Substitutions in a minibinder against an oomycete v-SNARE N-terminal domain

The target was the vesicle transport v-SNARE N-terminal domain-containing protein from Oomycota, possibly represented here by a single domain. The site was a largely helical surface beside its N-terminus, and the binder was an 89-residue miniprotein. Nothing was measured in the laboratory: all structures were computed, and each effect was judged from the predicted interface.

Target sequence: MTSIFDGYDEEYRALASDISKKISDVATYEQEPDKKKSSLLHIGDLLKQGNQLIQQMELEARSLDVATRRELSKKVEQYRKSLGSLNEDFKKIREREERDGVFGNRSDVSACVYTCA

Starting binder: MEREELKAEILSYERDLVARYRAGEELDPDEVRRRILYFIEEYERIEGDATYAKIYRRRLDQVLEHSRNNRQFFNYVLPLLNRIRMRLN

The two are predicted to dock like this:
Amino acid sequence: MTSIFDGYDEEYRALASDISKKISDVATYEQEPDKKKSSLLHIGDLLKQGNQLIQQMELEARSLDVATRRELSKKVEQYRKSLGSLNEDFKKIREREERDGVFGNRSDVSACVYTCA
Amino acid sequence: MEREELKAEILSYERDLVARYRAGEELDPDEVRRRILYFIEEYERIEGDATYAKIYRRRLDQVLEHSRNNRQFFNYVLPLLNRIRMRLN
């Protein structure tokens, strides 16, 4: 079946795999902070595209017959949960980098350190 | 062609298509297909991303077949073109 929903589904699955790979790759950039920061910004953009594709799949499923809509809505919900997990992995890495970047930029100026604990 | 130049050309074409569609002009679907295929080829060359280029070619055929009026064109074809541009960021 090559419905418009199937097209979005294929596009989303490729995107989710790409996001997962990029999140794993970011963990390997320990001594390349500019590359890590650039990659995190890009992953954030890809996560937004993932949400947009899921929204389109939901809209397209609503245009189908009731039985098909129910089945496809289960798939969409599964995608929402898995994208949510990717987003949580991303947030953990971004939050760690934001703390390190805030303090690592001027280590001798540490007033925020005293108040951020 | 460089990444930023391609992004600018895609955005310019998006705006042109919107303006022509809103003005009630009939667009030649074959011309639109050829133009977007050109953008997909340039995307593949710049990014080295054969997987997404293949997906975008299939999506283009599908969305053009489904776009029989202005509303469907805005719903399916223009967002695909926008997504291609945004992956060049």
């Amino acid at each position: 079946m090559t419905s418009i929903f199937d097209g979005y589904d294929e596009e989303y699955r490729a995107l989710a795999s790409d996001i997962s790979k990029k999140i794993s790759d970011v963990a390997t950039y320990e001594q390349e902070p500019d590359k890590k920061k650039s990659s995190l910004l890009h992953i954030g953009d890809l996560l937004k595209q993932g949400n947009q594709l899921i929204q389109q799949m939901e809209l397209e499923a609503r245009s189908l017959d009731v039985a098909t809509r129910r089945e496809l809505s289960k798939k969409v919900e599964q995608y929402r949960k898995s994208l949510g997990s990717l987003n949580e992995d991303f947030k953990k890495i971004r939050e760690r980098e934001e703390r390190d970047g805030v303090f690592g930029n001027r280590s001798d100026v540490s007033a925020c350190v005293y108040t951020c604990a | 062609m460089e990444r930023e130049e391609l992004k600018a050309e895609i955005l310019s074409y998006e705006r042109d298509l919107v303006a022509r569609y809103r003005a009630g002009e009939e667009l030649d679907p074959d011309e639109v297909r050829r133009r977007i295929l050109y953008f997909i080829e340039e995307y593949e060359r710049i990014e080295g991303d054969a997987t997404y280029a293949k997906i975008y070619r299939r999506r283009l055929d599908q969305v053009l077949e489904h776009s029989r009026n202005n509303r469907q064109f805005f719903n399916y074809v223009l967002p695909l073109l926008n997504r291609i541009r945004m992956r060049l960021n």

The starting design met the target with its third and fourth helices, facing a stretch from target T2 to D18 and reaching across to L53 and E60. Each mutant was compared with the incumbent, the best design up to that point. Substitutions always refer to the binder.

H66W+R87N was predicted to weaken binding severely. Binder H66, in helix 3, had rested against target I4, while R87, in helix 4, had formed a salt bridge with target D18. The mutant could not be docked reliably, and the effects of the added bulk and the lost charge could not be separated.

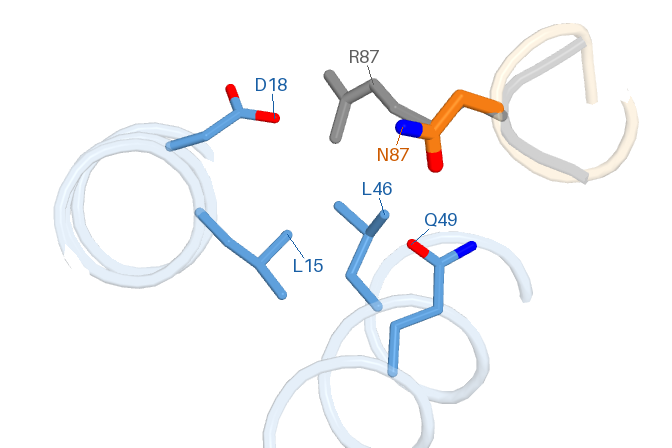
R87N overlaid on the earlier pose near target L15, D18, L46 and Q49, with the old side chain gray, the new one orange and target residues blue. Only one of the repeated predictions is pictured each time, with dashes for its possible hydrogen bonds; the description keeps to bonds found in a majority of the models.

R59E ranked far worse. From helix 3, R59 had lain against target G7 and Y8 and paired with E11. No dependable binding mode remained, plausibly because the charge reversal turned attraction to E11 into repulsion.

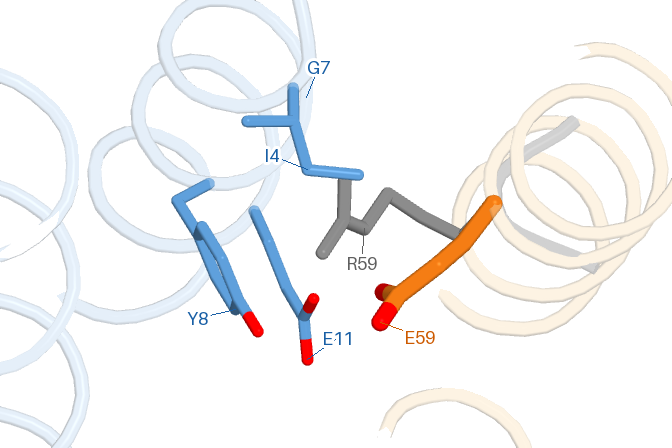
R59E overlaid on the earlier pose beside target I4, G7, Y8 and E11.

I55Y was predicted to be highly damaging. The helix 3 isoleucine had packed against target E10 and E11, whereas tyrosine touched E10 and A14. The larger ring may have fitted poorly in the space over E11.

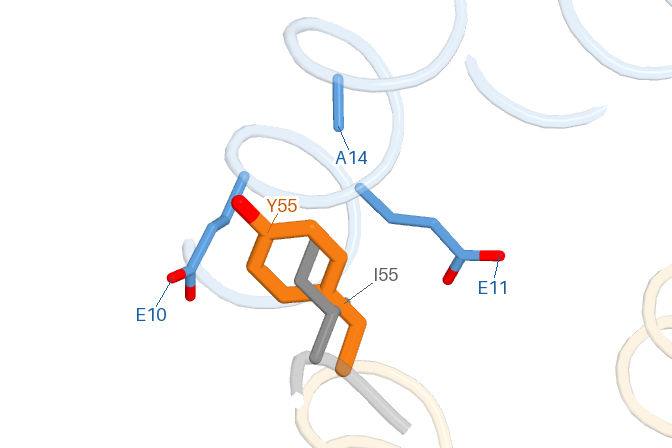
I55Y with target E10, E11 and A14.

With M86L, the design ranked worse. The helix 4 methionine had only grazed target Q49, and leucine brushed H42, D45, Q49 and Q52. These faint contacts offered no clear explanation for the decline.

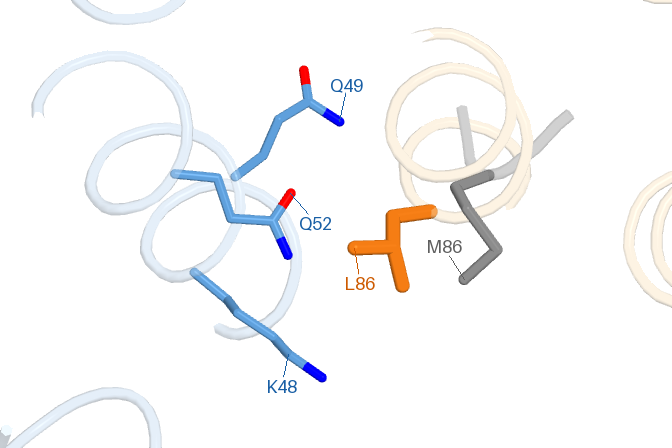
M86L with target K48, Q49 and Q52.

R87Q left predicted binding about the same. Glutamine gave up both the salt bridge to target D18 and an unfavorable proximity to the positive K22, and lightly touched L15, L46 and Q49. Elsewhere, binder Y52 gained packing against target E11 and a hydrogen bond to D18, and binder Y56 hydrogen-bonded to E11. The salt bridge thus appeared dispensable, perhaps because these changes offset its loss.

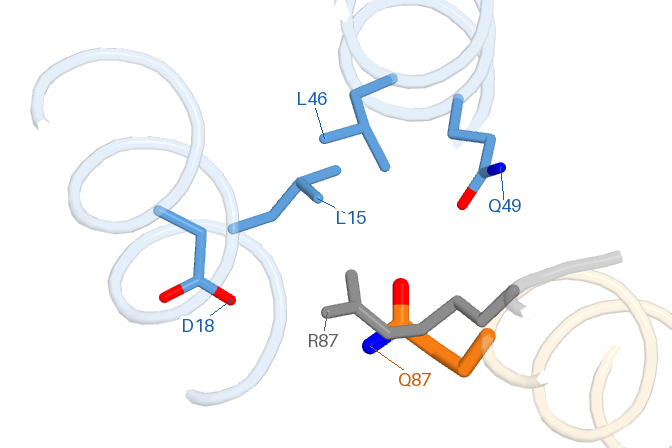
R87Q with target L15, D18, L46 and Q49.

Predicted binding weakened sharply with R59N+R83N. Both arginines had formed salt bridges with target E11, and R83, in helix 4, had also packed against E11 and L53. The binder adopted a different pose, with both asparagines hydrogen-bonding to target S24 and N83 also to D25. Removing both positive partners of E11 probably cost the binder its anchor.

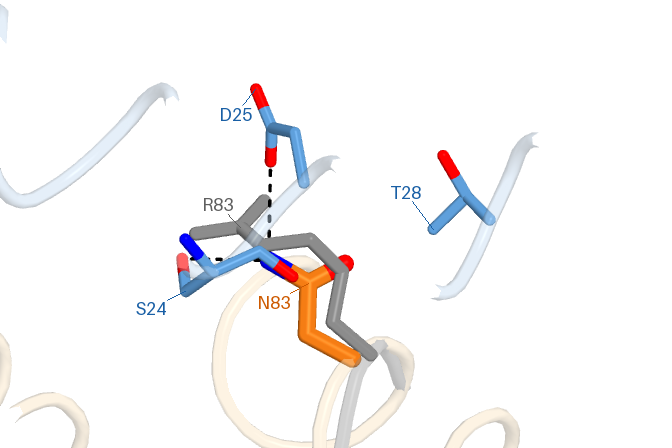
R83N near target S24, D25 and T28, with the old binder overlaid on the new pose.

R59A ranked worse, though less drastically than R59E. Alanine kept no stable contact with the target, and new packing of binder Q62 against target S3 and of binder M86 against Q49 did not make up the difference. This suggested that losing the arginine was costly in itself, and that a negative charge added a further penalty.

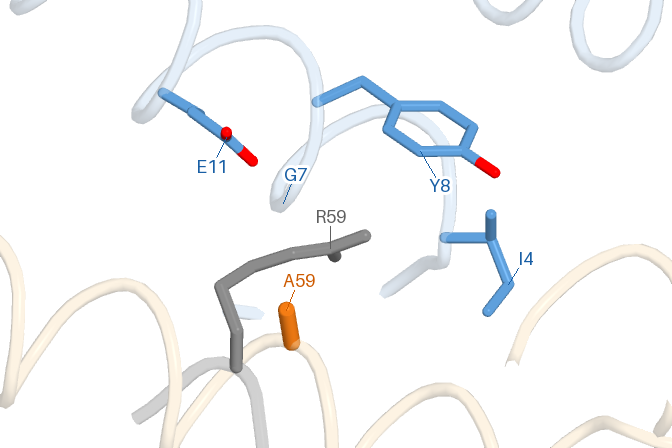
R59A with target I4, G7, Y8 and E11.

H66W alone was predicted to be tolerated. Tryptophan kept the contact with target I4 and extended to S3. Binder Y52 and Y56 gained the same contacts as in R87Q, while R59 lost its packing against target G7. The earlier result for H66W+R87N therefore probably arose from asparagine at 87 or from the combination.

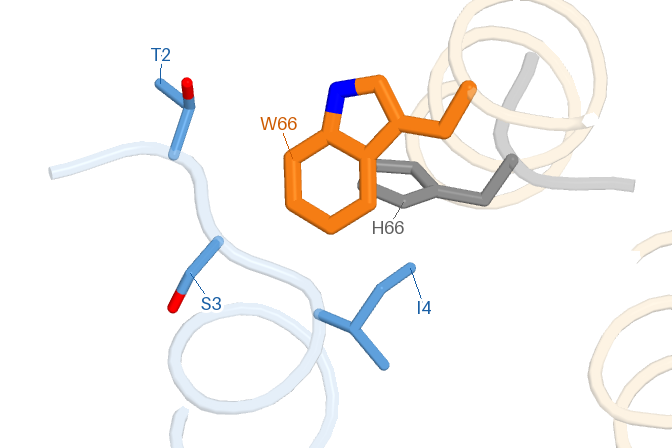
H66W with target T2, S3 and I4.

Y52F was predicted to strengthen binding and became the incumbent. The helix 3 tyrosine had packed against target A14 and L15 and hydrogen-bonded to the L15 backbone. Phenylalanine kept the packing without the bond. A plain aromatic ring may suit this nonpolar patch better, since a hydroxyl must shed water on entering an interface and its hydrogen bond does not always repay that cost.

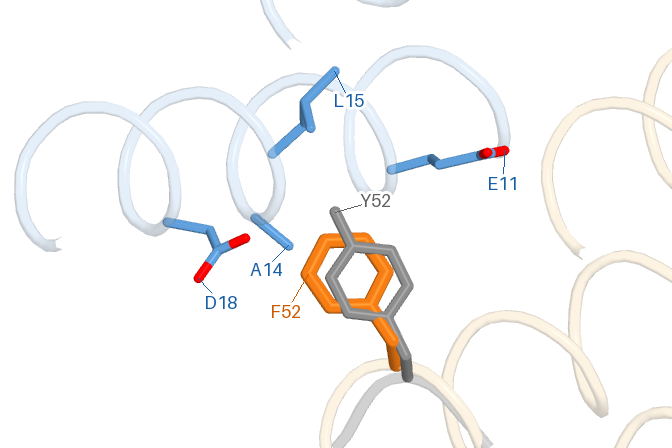
Y52F with target E11, A14, L15 and D18.

N89D, made on this new background, ranked about level with it. The asparagine in the binder's C-terminal loop had touched target H42, whereas aspartate lay near the similarly charged D45. A flexible chain end may accommodate such repulsion easily.

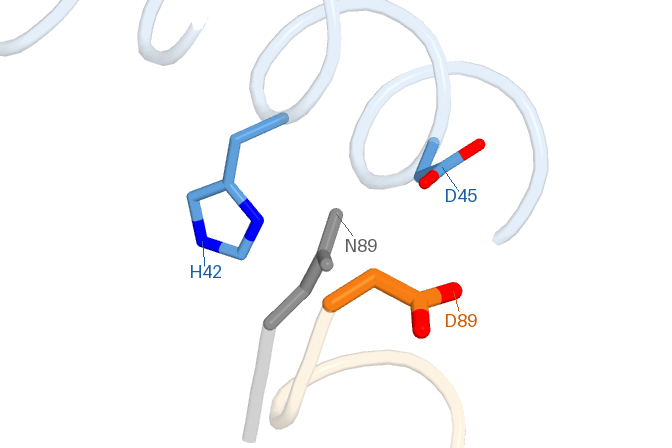
N89D with target H42 and D45.

Q62E+Y76Q was predicted to be strongly damaging. In the incumbent, Q62 of helix 3 packed against target M1 and I4 and hydrogen-bonded to the S3 backbone, while Y76 of helix 4 packed against and hydrogen-bonded to E60. The pose shifted, leaving E62 skimming target S3 and G7, and Q76 bonded to Y8. Either the added negative charge near an acidic surface or the loss of the ring could have been responsible.

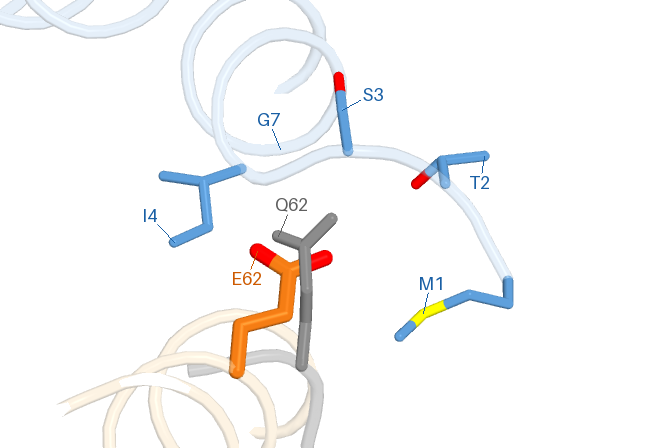
Q62E with target M1, T2, S3, I4 and G7.

Y76M+R83A ranked much worse. Binder Y76 lost its hold on target E60, and the replacement of R83 removed a salt bridge to E11 along with packing against E11, Q49 and L53. In the shifted pose, methionine only brushed target I4 and Y8, and alanine scarcely reached E11. Helix 4 seemed to need at least one of the original side chains.

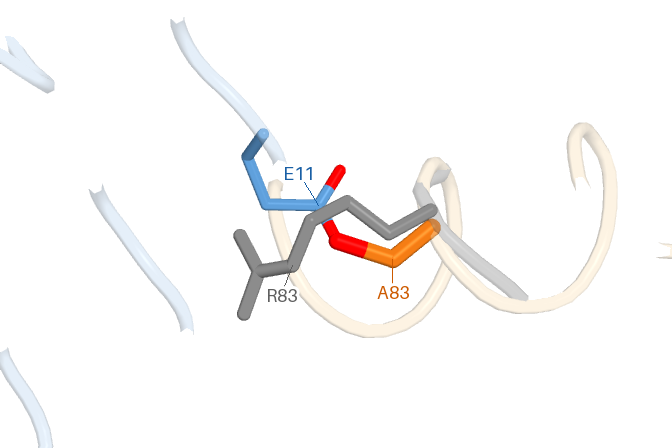
R83A near target E11, with the old binder overlaid on the new pose.

Y56F+Q62Y was predicted to be advantageous and was carried forward with Y52F as the incumbent. Position 56, in helix 3, made only marginal contact with target E11 before and after. Y62 gave up the hydrogen bond to S3 but covered target M1, T2, S3 and I4. Binder F52 gained packing against E11, R59 traded packing against G7 for a hydrogen bond to its backbone, and R83 bonded to Q49. Binder H66 lost contact with I4, and R87 no longer lay close to K22. The broader cover of the target's N-terminus was a plausible cause of the gain, but neither substitution was tested alone.

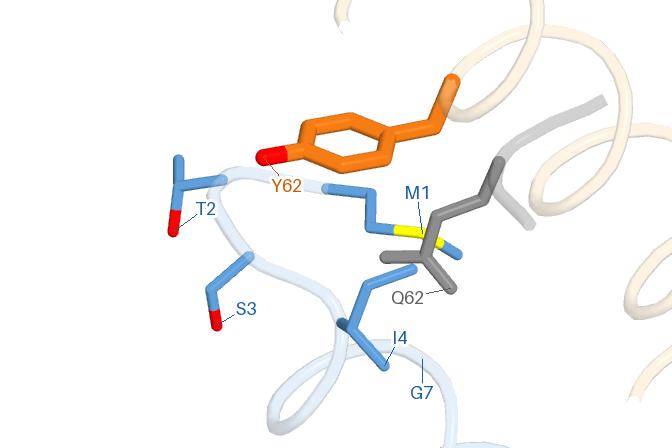
Q62Y with target M1, T2, S3, I4 and G7.

Y62P greatly weakened predicted binding. Of the N-terminal target residues under the tyrosine, proline reached only M1. Binder F52 also lost its contact with E11, I55 with E10, and R83 its bond to Q49, although H66 regained I4. Proline lacks both a broad aromatic face and a backbone amide hydrogen, so it may have distorted helix 3 as well as reducing the packing.

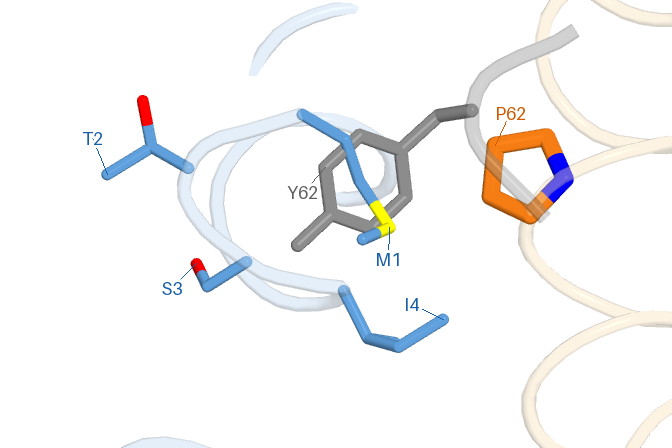
Y62P with target M1, T2, S3 and I4.

For N69D+Y76R, the ranking was far worse. Binder N69 sat in a loop without lasting target contact, and Y76 packed against target I4 in this incumbent. The mutant gave no trustworthy pose. Arginine may have been a poor partner for the nonpolar I4, although an effect of aspartate on the loop could not be excluded.

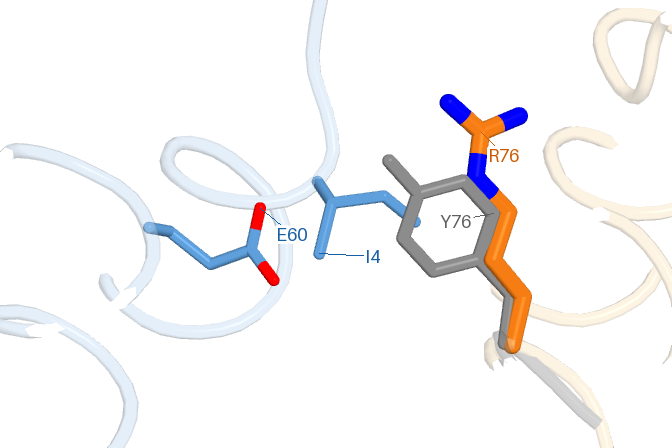
Y76R overlaid on the earlier pose near target I4 and E60.

R59H was predicted to be severely damaging. The arginine had bonded to the target G7 backbone, packed against Y8 and paired with E11, and without it no convincing complex was obtained. Histidine is shorter and mostly uncharged at neutral pH. Together with the glutamate and alanine mutants, this pointed to a need for both reach and positive charge.

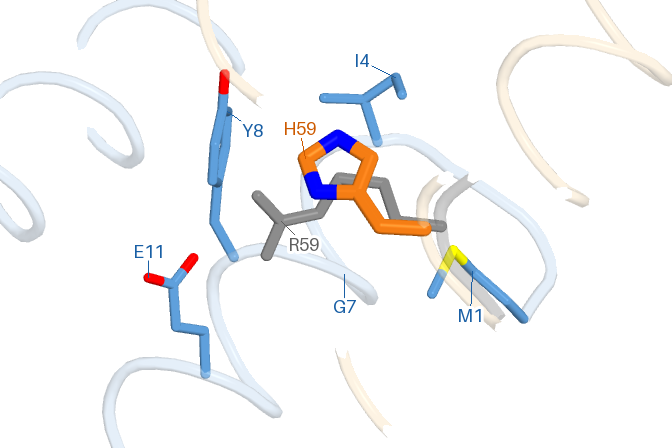
R59H overlaid on the earlier pose beside target M1, I4, G7, Y8 and E11.

M86H made no appreciable difference to predicted binding. In the incumbent, methionine packed against target Q49 and made a backbone hydrogen bond with it. Histidine packed against D45 and Q49, bonded to D45 and made a backbone bond with H42. Binder R83 gained a bond to target Q56, but R87 again approached K22. The additional polar contacts brought no net benefit.

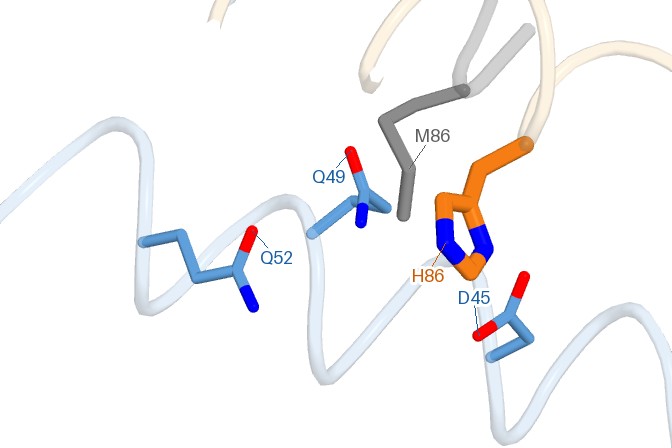
M86H with target D45, Q49 and Q52.

Y62F was predicted to be tolerated, with no gain over the incumbent. Phenylalanine covered target M1 through I4 just as tyrosine had, suggesting that the ring mattered here and the hydroxyl contributed little.

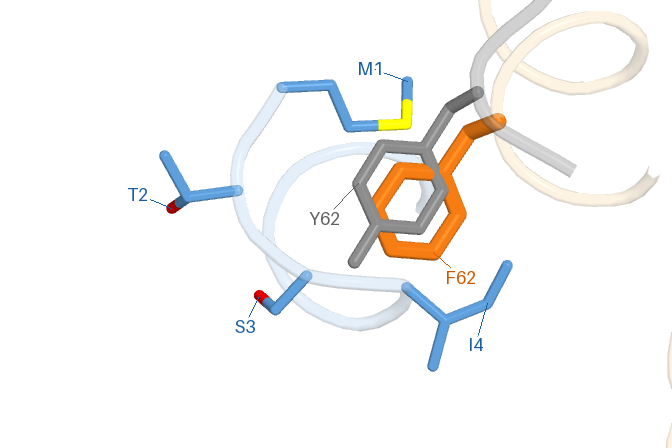
Y62F with target M1, T2, S3 and I4.

The best design overall was Y52F+Y56F+Q62Y, which ranked better than the starting binder and had a confidently predicted interface.

Final binder: MEREELKAEILSYERDLVARYRAGEELDPDEVRRRILYFIEEYERIEGDATFAKIFRRRLDYVLEHSRNNRQFFNYVLPLLNRIRMRLN

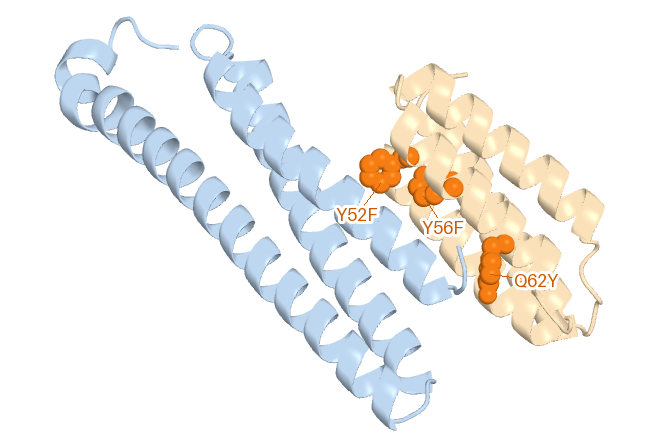
The final complex, with the target pale blue, the binder pale orange and the side chains that differ from the start shown as orange spheres.

Taken together, the predictions favored positive charge at the target's acidic center, flanked by aromatic packing. Target E11 was held by binder R59 and R83, with the clearest evidence for arginine at 59, since R83 was changed only in double mutants. Binder R58 paired with target E10 but was never varied. Phenylalanine was preferred to tyrosine at 52, over target A14 and L15, and isoleucine to tyrosine at 55. Either tyrosine or phenylalanine suited 62, over the target's N-terminus, while the contribution of F56 remained unresolved. Tyrosine at 76 appeared worth keeping, although it too was replaced only alongside other substitutions. Positions 66, 86, 87 and 89 each accepted an alternative without gain. The predictions argued against removing or reversing the charge at 59, a bulky ring at 55, proline at 62 and leucine at 86, and they gave no reason to prize extra hydrogen bonds for their own sake.